# Designing a minibinder against an aphid phosphatase

A histidine stands out from one of the target's helices, offering both a ring to lie against and a partner for hydrogen bonding. It belongs to dual specificity protein phosphatase 22-B-like isoform X2 from Aphidini, and the sequence here may be one domain of that protein.

Target sequence: MDKVIPGLFIGSFRDSKDFAQLESNQITHIISILDAPKKIYQDKKYLCIEAIDSPEQNLIQYFQTCNDFIHKARLKNQNVLIHCLAGMSRSVTIAAAYIMSATTIKLKHVLRLLKACRSISSPNEGFNKQLQYYECNYLLEVGVHHRKKEQD

The starting binder has 64 residues and four helices: MRATKEDYERLIREYEAQGDADKVKRAKQAYEAMGDEISKEDADFLLNGDVESQSARYRENRNR

The predicted pose of the binder on its target:
């Protein structure tokens, strides 16, 4: 699994079952994004999301719930793993939505960061469109968008 | 407003002096991914994890 910001990790289904990694990274909270997600470790807090890696899958409906689960944990100085099967598309999409929601960083830079942290990071085309829609329609415009043309 | 190469180098030197290998790694990753394409404030928040400041920003977005 790979750390992307303080208290937030992304990984695969194998990483979510790897007790040694979970303990060394002090993971207490898990977002599991699979076709049939199940709680594995009784002592950890789970948010299970039934979703497939397909452009037609609606993930944006889960962004706010996932964001709250992550943010609440980080406020308590606790660590969150977001995982799907490969840690390539679904988990990266949910992580990107959170980082954009907690910062003023634009989507393209967030995706570059996630790619730098985990080189296989590649949301599918549908998820990229959903992230673009989220950025434009759900997030408050900070003076950055109005000023971005000239004043960064 | 942009994070400069000098800003990243200063942060990396500070993290090295603290013995914080994780923050050194993450500062290098952020510079590789973003360089001077983001504000200095966002770079500092991303690397230092000021949860209180992130909570204020998070609440603003949540209220939309």
């Amino acid at each position: 699994m790979d750390k992307v910001i303080p208290g937030l990790f992304i990984g695969s289904f194998r990483d979510s079952k790897d007790f040694a990694q979970l303990e060394s990274n002090q993971i207490t909270h898990i977002i599991s994004i699979l076709d049939a997600p199940k709680k594995i470790y009784q002592d950890k807090k789970y948010l299970c999301i039934e979703a497939i890696d397909s452009p037609e899958q609606n993930l944006i409906q889960y962004f706010q719930t996932c964001n709250d689960f992550i943010h609440k944990a980080r406020l308590k100085n606790q660590n969150v793993l977001i995982h799907c099967l490969a840690g390539m598309s679904r988990s990266v999409t949910i992580a990107a939505a959170y980082i954009m929601s907690a910062t003023t960083i634009k989507l393209k830079h967030v995706l570059r960061l996630l790619k730098a942290c985990r080189s296989i990071s590649s949301p599918n085309e549908g998820f990229n469109k959903q992230l673009q829609y989220y950025e434009c329609n759900y997030l408050l415009e900070v003076g950055v968008h109005h000023r971005k043309k000239e004043q960064d | 407003m942009r994070a400069t190469k000098e800003d990243y180098e200063r942060l990396i030197r500070e993290y090295e002096a603290q013995g914080d290998a994780d923050k050194v790694k993450r500062a290098k990753q952020a510079y590789e991914a973003m360089g001077d394409e983001i504000s200095k404030e966002d770079a500092d928040f991303l690397l230092n994890g000021d949860v209180e400041s992130q909570s204020a920003r998070y609440r603003e977005n949540r209220n939309r």

All structures and outcomes here are computed, so they describe predicted binding and not anything measured.

1. What happens to predicted affinity when R2K/N63S is introduced into the binder? It holds about steady. Neither binder position, 2 in a loop or 63 in helix 4, keeps a lasting contact with the target before or after. The starting sequence remains the working design.

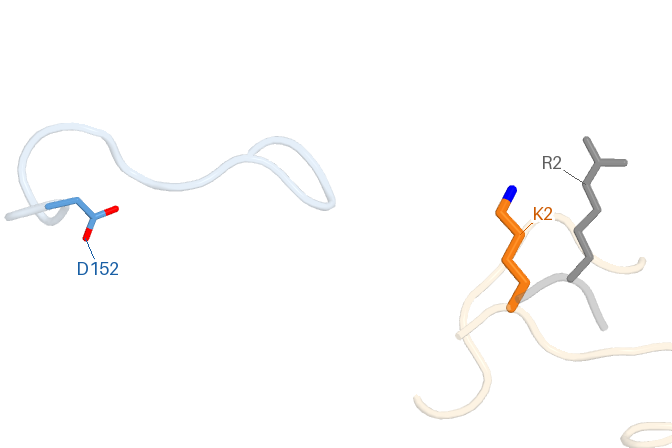
Binder change R2K is shown with target D152, with the old side chain gray, the new one orange and the target blue. These views use one predicted model apiece and draw its polar contacts as dashes; the discussion ignores those that don't recur across predictions.

2. Is the E37D variant predicted to bind less well than the working design? No, about as well. The binder's loop residue E37 rests against target H109, and the shorter aspartate keeps that contact and adds a hydrogen bond to it. Elsewhere, a backbone hydrogen bond to target R112 appears and one to target L140 disappears. The change is not kept.

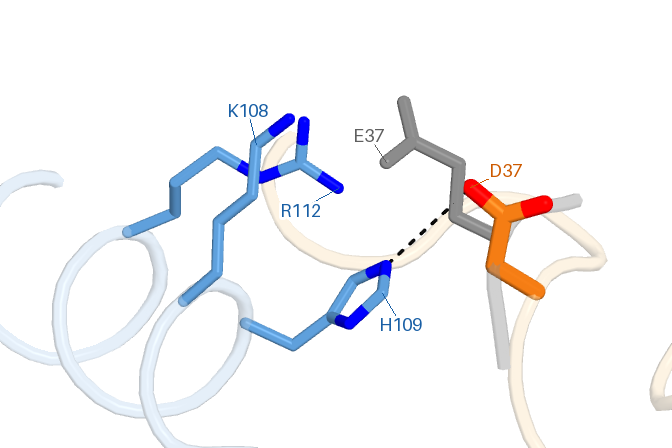
Binder change E37D is shown with target K108, H109 and R112.

3. How does R26F affect this binder? It is predicted to outperform the working design by a wide margin. In helix 2, arginine lies against target K3 and P6, whereas phenylalanine meets target I5, P6 and L113. The ring probably suits this nonpolar patch, and removing a positive charge beside K3 may also help. Several other contacts shift, and binder F45 now reaches target T104. R26F joins the working design.

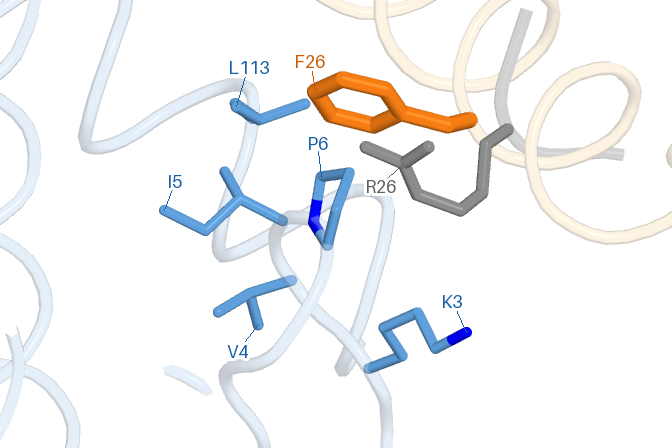
Binder change R26F is shown with target K3, I5, P6 and L113.

4. Consider L46I: does it raise, lower or preserve predicted binding? It lowers it. Both side chains touch target I105 from helix 3, but binder F45 loses target T104, and binder R57 loses its hydrogen bond to the backbone of target L140. Isoleucine branches closer to the backbone, which may disturb the surrounding fit. L46 stays.

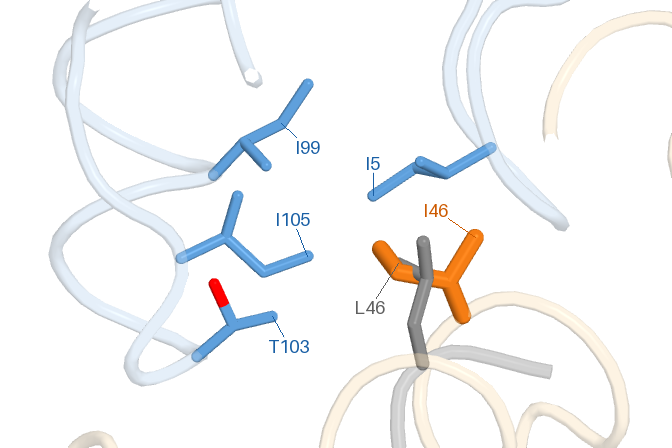
Binder change L46I is shown with target I5, I99, T103 and I105.

5. Is the D22R variant an improvement or a regression? A large regression is predicted. D22 in binder helix 2 forms a salt bridge with target K3, while arginine puts a positive charge beside that lysine. Trading attraction for repulsion is the likely cause, and D22 is retained.

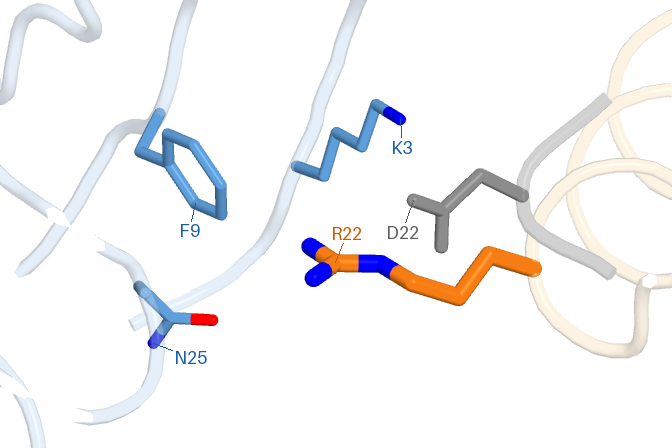
Binder change D22R is shown with target K3, F9 and N25.

6. What happens to computed affinity with F45L? It falls. F45 in binder helix 3 covers target loop residues T103 and T104, but leucine reaches only T103. The broader ring seems to fit this stretch better, so the working design keeps it.

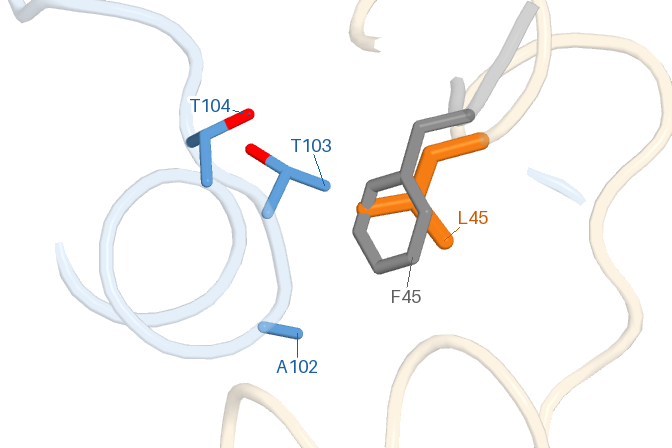
Binder change F45L is shown with target A102, T103 and T104.

7. Is the R57K variant expected to bind less well? No, roughly as well. R57 in binder helix 4 touches target A102 and T103 and hydrogen bonds to the backbone of T103 and L140. Lysine keeps only the A102 contact, suggesting that those bonds are dispensable, at least while the positive charge remains. The working design is unchanged.

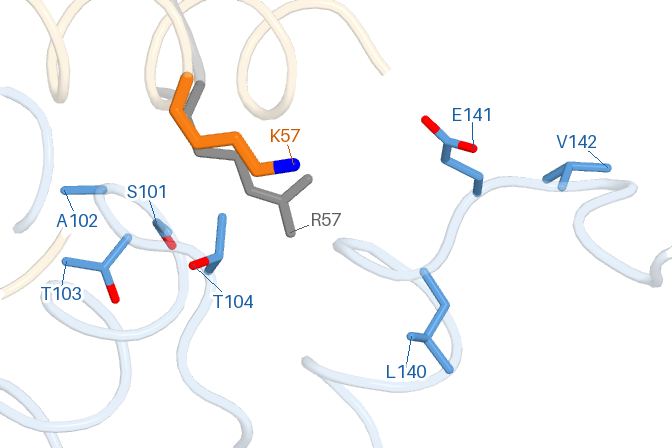
Binder change R57K is shown with target A102, T103, T104 and L140.

8. How does E60D compare with the working design? It probably matches it in predicted binding. E60 in binder helix 4 only grazes target L140 and H145, and aspartate still brushes L140, so there seems little to lose. E60 stays.

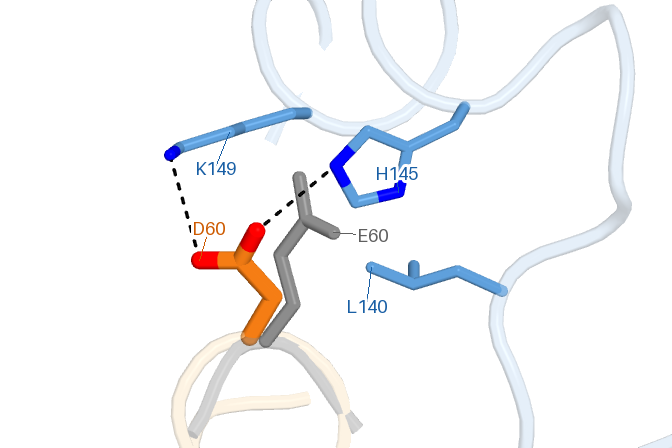
Binder change E60D is shown with target L140, H145 and K149.

9. Consider E37D again, now alongside F26: does it raise, lower or preserve modelled binding? It lowers it sharply. Binder E37 now lies against target H109, hydrogen bonds to it and forms a salt bridge with target R112. Aspartate keeps both partners, but the hydrogen bond runs through its backbone, and binder M34 and F45 lose target I105 and T104 respectively. Since the same change is neutral in the starting binder, the shorter reach may matter only in this arrangement. E37 is retained.

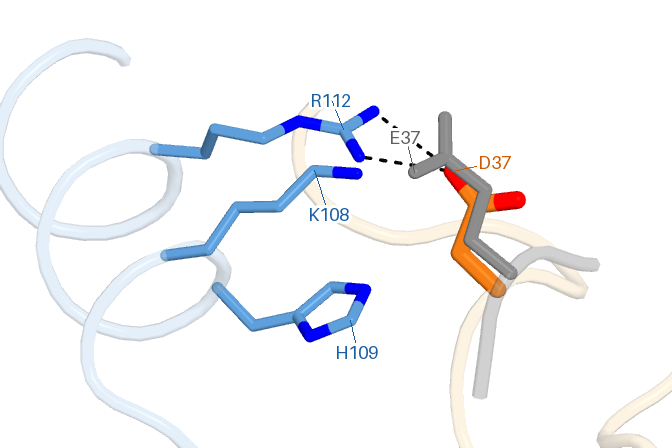
Binder change E37D is shown with target K108, H109 and R112.

10. Is L46F/R57E an improvement or a regression? It is a predicted regression. Binder F46 reaches beyond target I105 to I5, T103 and L113. Binder E57 touches only target T104, giving up arginine's hydrogen bonds, and binder N61 loses its bond to the backbone of target L140. Either the added bulk or the reversed charge could be responsible, and neither is kept.

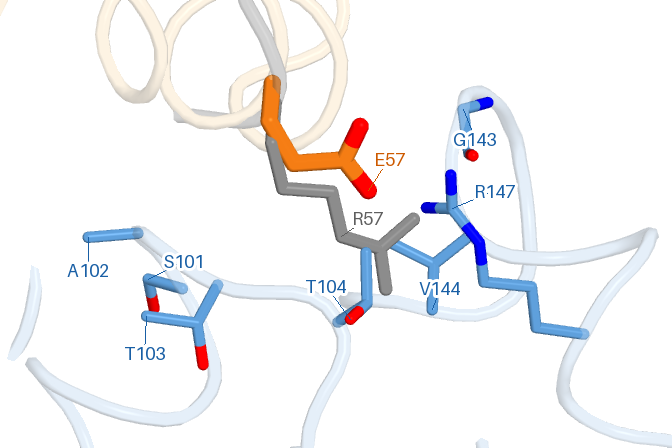
Binder change R57E is shown with target A102, T103, T104 and R147.

11. What happens to predicted affinity with A30P/L46E? It falls steeply. Beforehand, binder A30 in helix 2 grazes target L113, and binder L46 rests on target I105. The variant cannot be placed reliably on the target, so its contacts are unknown. Proline may disrupt the helix, and glutamate may be ill suited to a nonpolar neighbor. Both are set aside.

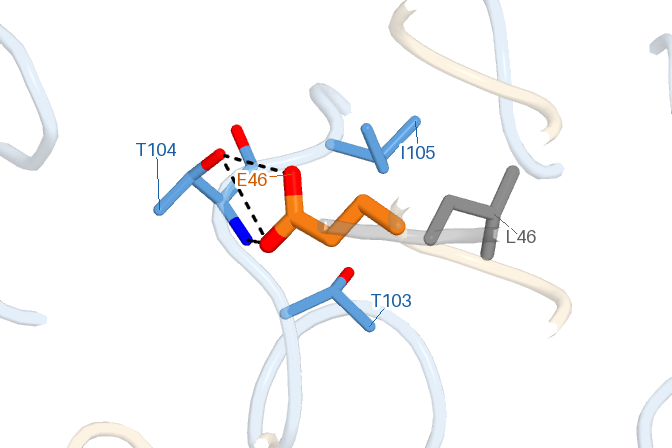
Binder change L46E is shown with target T103, T104 and I105.

12. Is the E37A variant predicted to bind less well than the working design? Yes, much less well. Alanine in this binder loop still touches target H109, but loses the hydrogen bond to it and the salt bridge with target R112. Together with variant 9, this suggests that glutamate's charge and length both count once F26 is present. E37 stays.

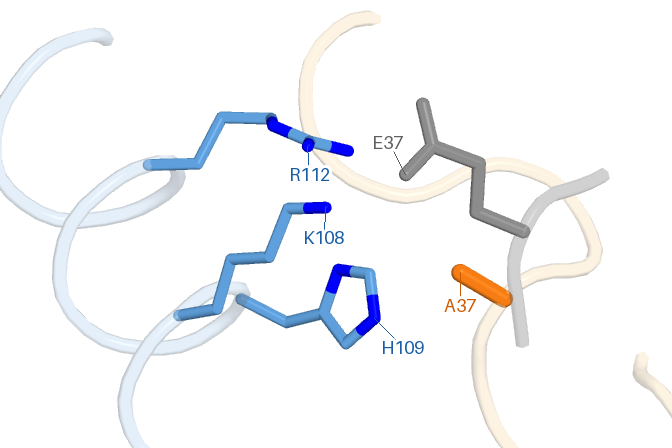
Binder change E37A is shown with target K108, H109 and R112.

13. How does Q29N affect this binder? It probably outperforms the working design in computed binding. Glutamine in helix 2 contacts target C117, while asparagine contacts both A116 and C117, and binder M34 regains target L113. The shorter amide may let the helix settle more snugly. Q29N is carried forward.

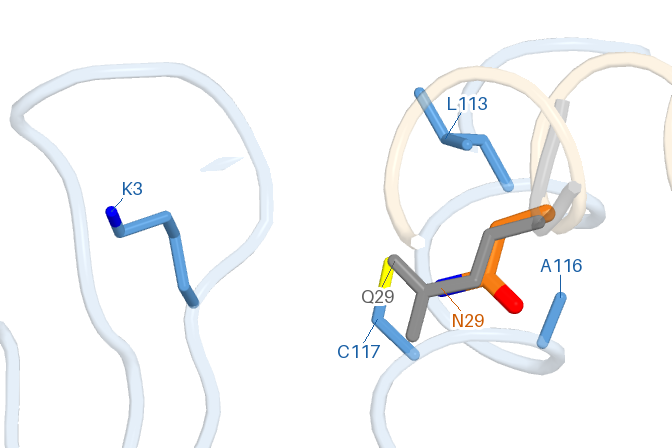
Binder change Q29N is shown with target L113, A116 and C117.

14. Consider E9D/N48Q: does it raise, lower or preserve predicted binding? It raises it. Binder positions 9 in helix 1 and 48 in helix 3 have no persistent target contact in either form, so contacts do not explain the gain. Both changes enter the working design, with their separate effects unknown.

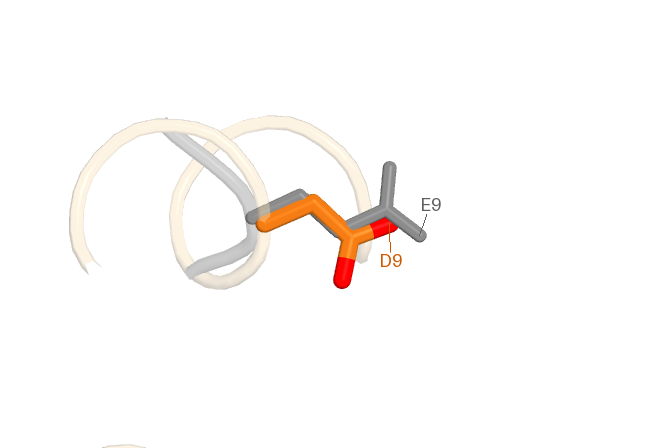
Binder change E9D is shown with no target residue near enough to draw.

15. Is L46I/E60A an improvement or a regression? It is a large computed regression. Binder I46 keeps target I105 and adds L113, while binder A60 only skims target L140, where glutamate sits more closely. Binder N29 also loses target C117. L46I alone is unfavorable in variant 4 and may contribute here, but E60A is never isolated. Neither is kept.

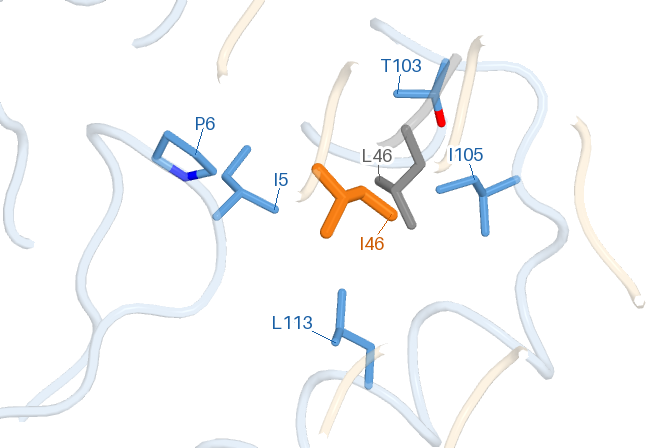
Binder change L46I is shown with target I5, T103, I105 and L113.

16. What happens to expected affinity with F45Y/N61Q? It falls. Binder Y45 preserves the contacts with target T103 and T104. In helix 4, binder N61 hydrogen bonds to the backbone of target S101 and L140, whereas glutamine merely brushes S101 and L139, and binder R64 also loses its hold on L139. The contacts point toward N61Q, though the pair cannot establish that. Both changes are dropped.

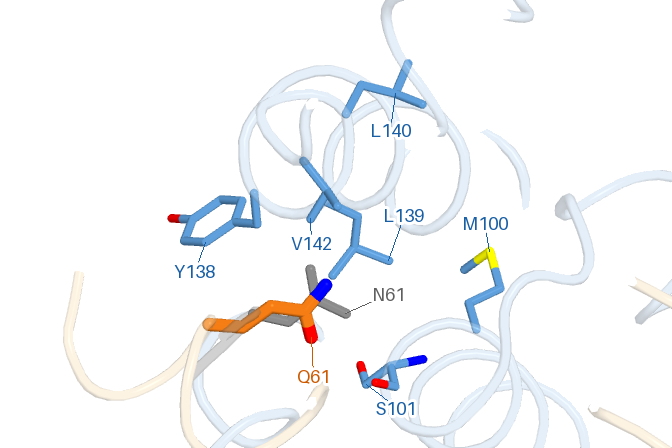
Binder change N61Q is shown with target S101, L139 and L140.

17. Is the M34A variant predicted to bind less well? Yes, far less well. M34 in binder helix 2 spans target I105, H109 and L113, while alanine reaches only H109. Removing the long, flexible side chain probably leaves a nonpolar gap. M34 stays.

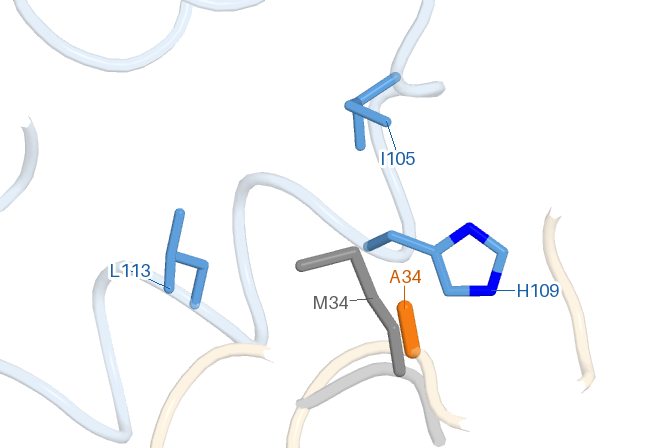
Binder change M34A is shown with target I105, H109 and L113.

The best design overall is variant 14, carrying E9D/R26F/Q29N/N48Q. It is predicted to bind far better than the start, and its interface is modelled with confidence.

Final sequence: MRATKEDYDRLIREYEAQGDADKVKFAKNAYEAMGDEISKEDADFLLQGDVESQSARYRENRNR

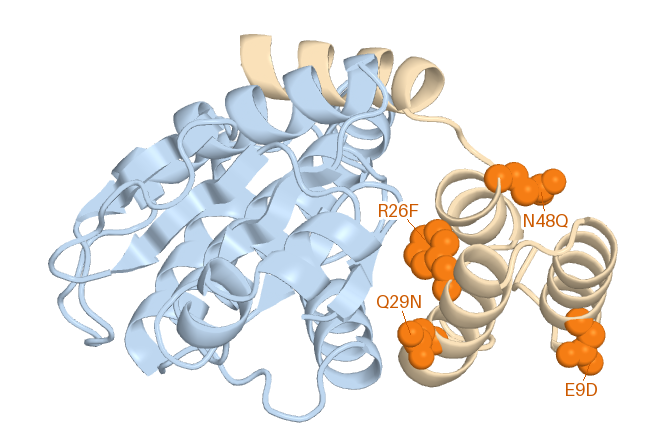
The final complex is shown with the target pale blue, the binder pale orange and the side chains that differ from the start as orange spheres.

The predictions favor nonpolar binder side chains over the target's nonpolar surface: an aromatic F26 on I5 and P6, a long M34 across I105, H109 and L113, and L46 on I105. Nearby, they favor the ring of binder F45 over target T103 and T104, and a compact N29 against target A116 and C117. The target's positive charges call for acids, with binder D22 facing K3 and binder E37 reaching R112.

Binder helix 4 supplies polar contacts, including N61 to the target backbone and the untested Y58 beside target D68 and H71. Binder position 57 tolerates lysine and position 60 aspartate, while D9/Q48 is favored as a pair for no evident reason.

The predictions argue against a positive charge at binder position 22, smaller side chains at 34, 37 or 45, and isoleucine at 46. They also disfavor L46F/R57E, A30P/L46E, L46I/E60A and F45Y/N61Q as pairs.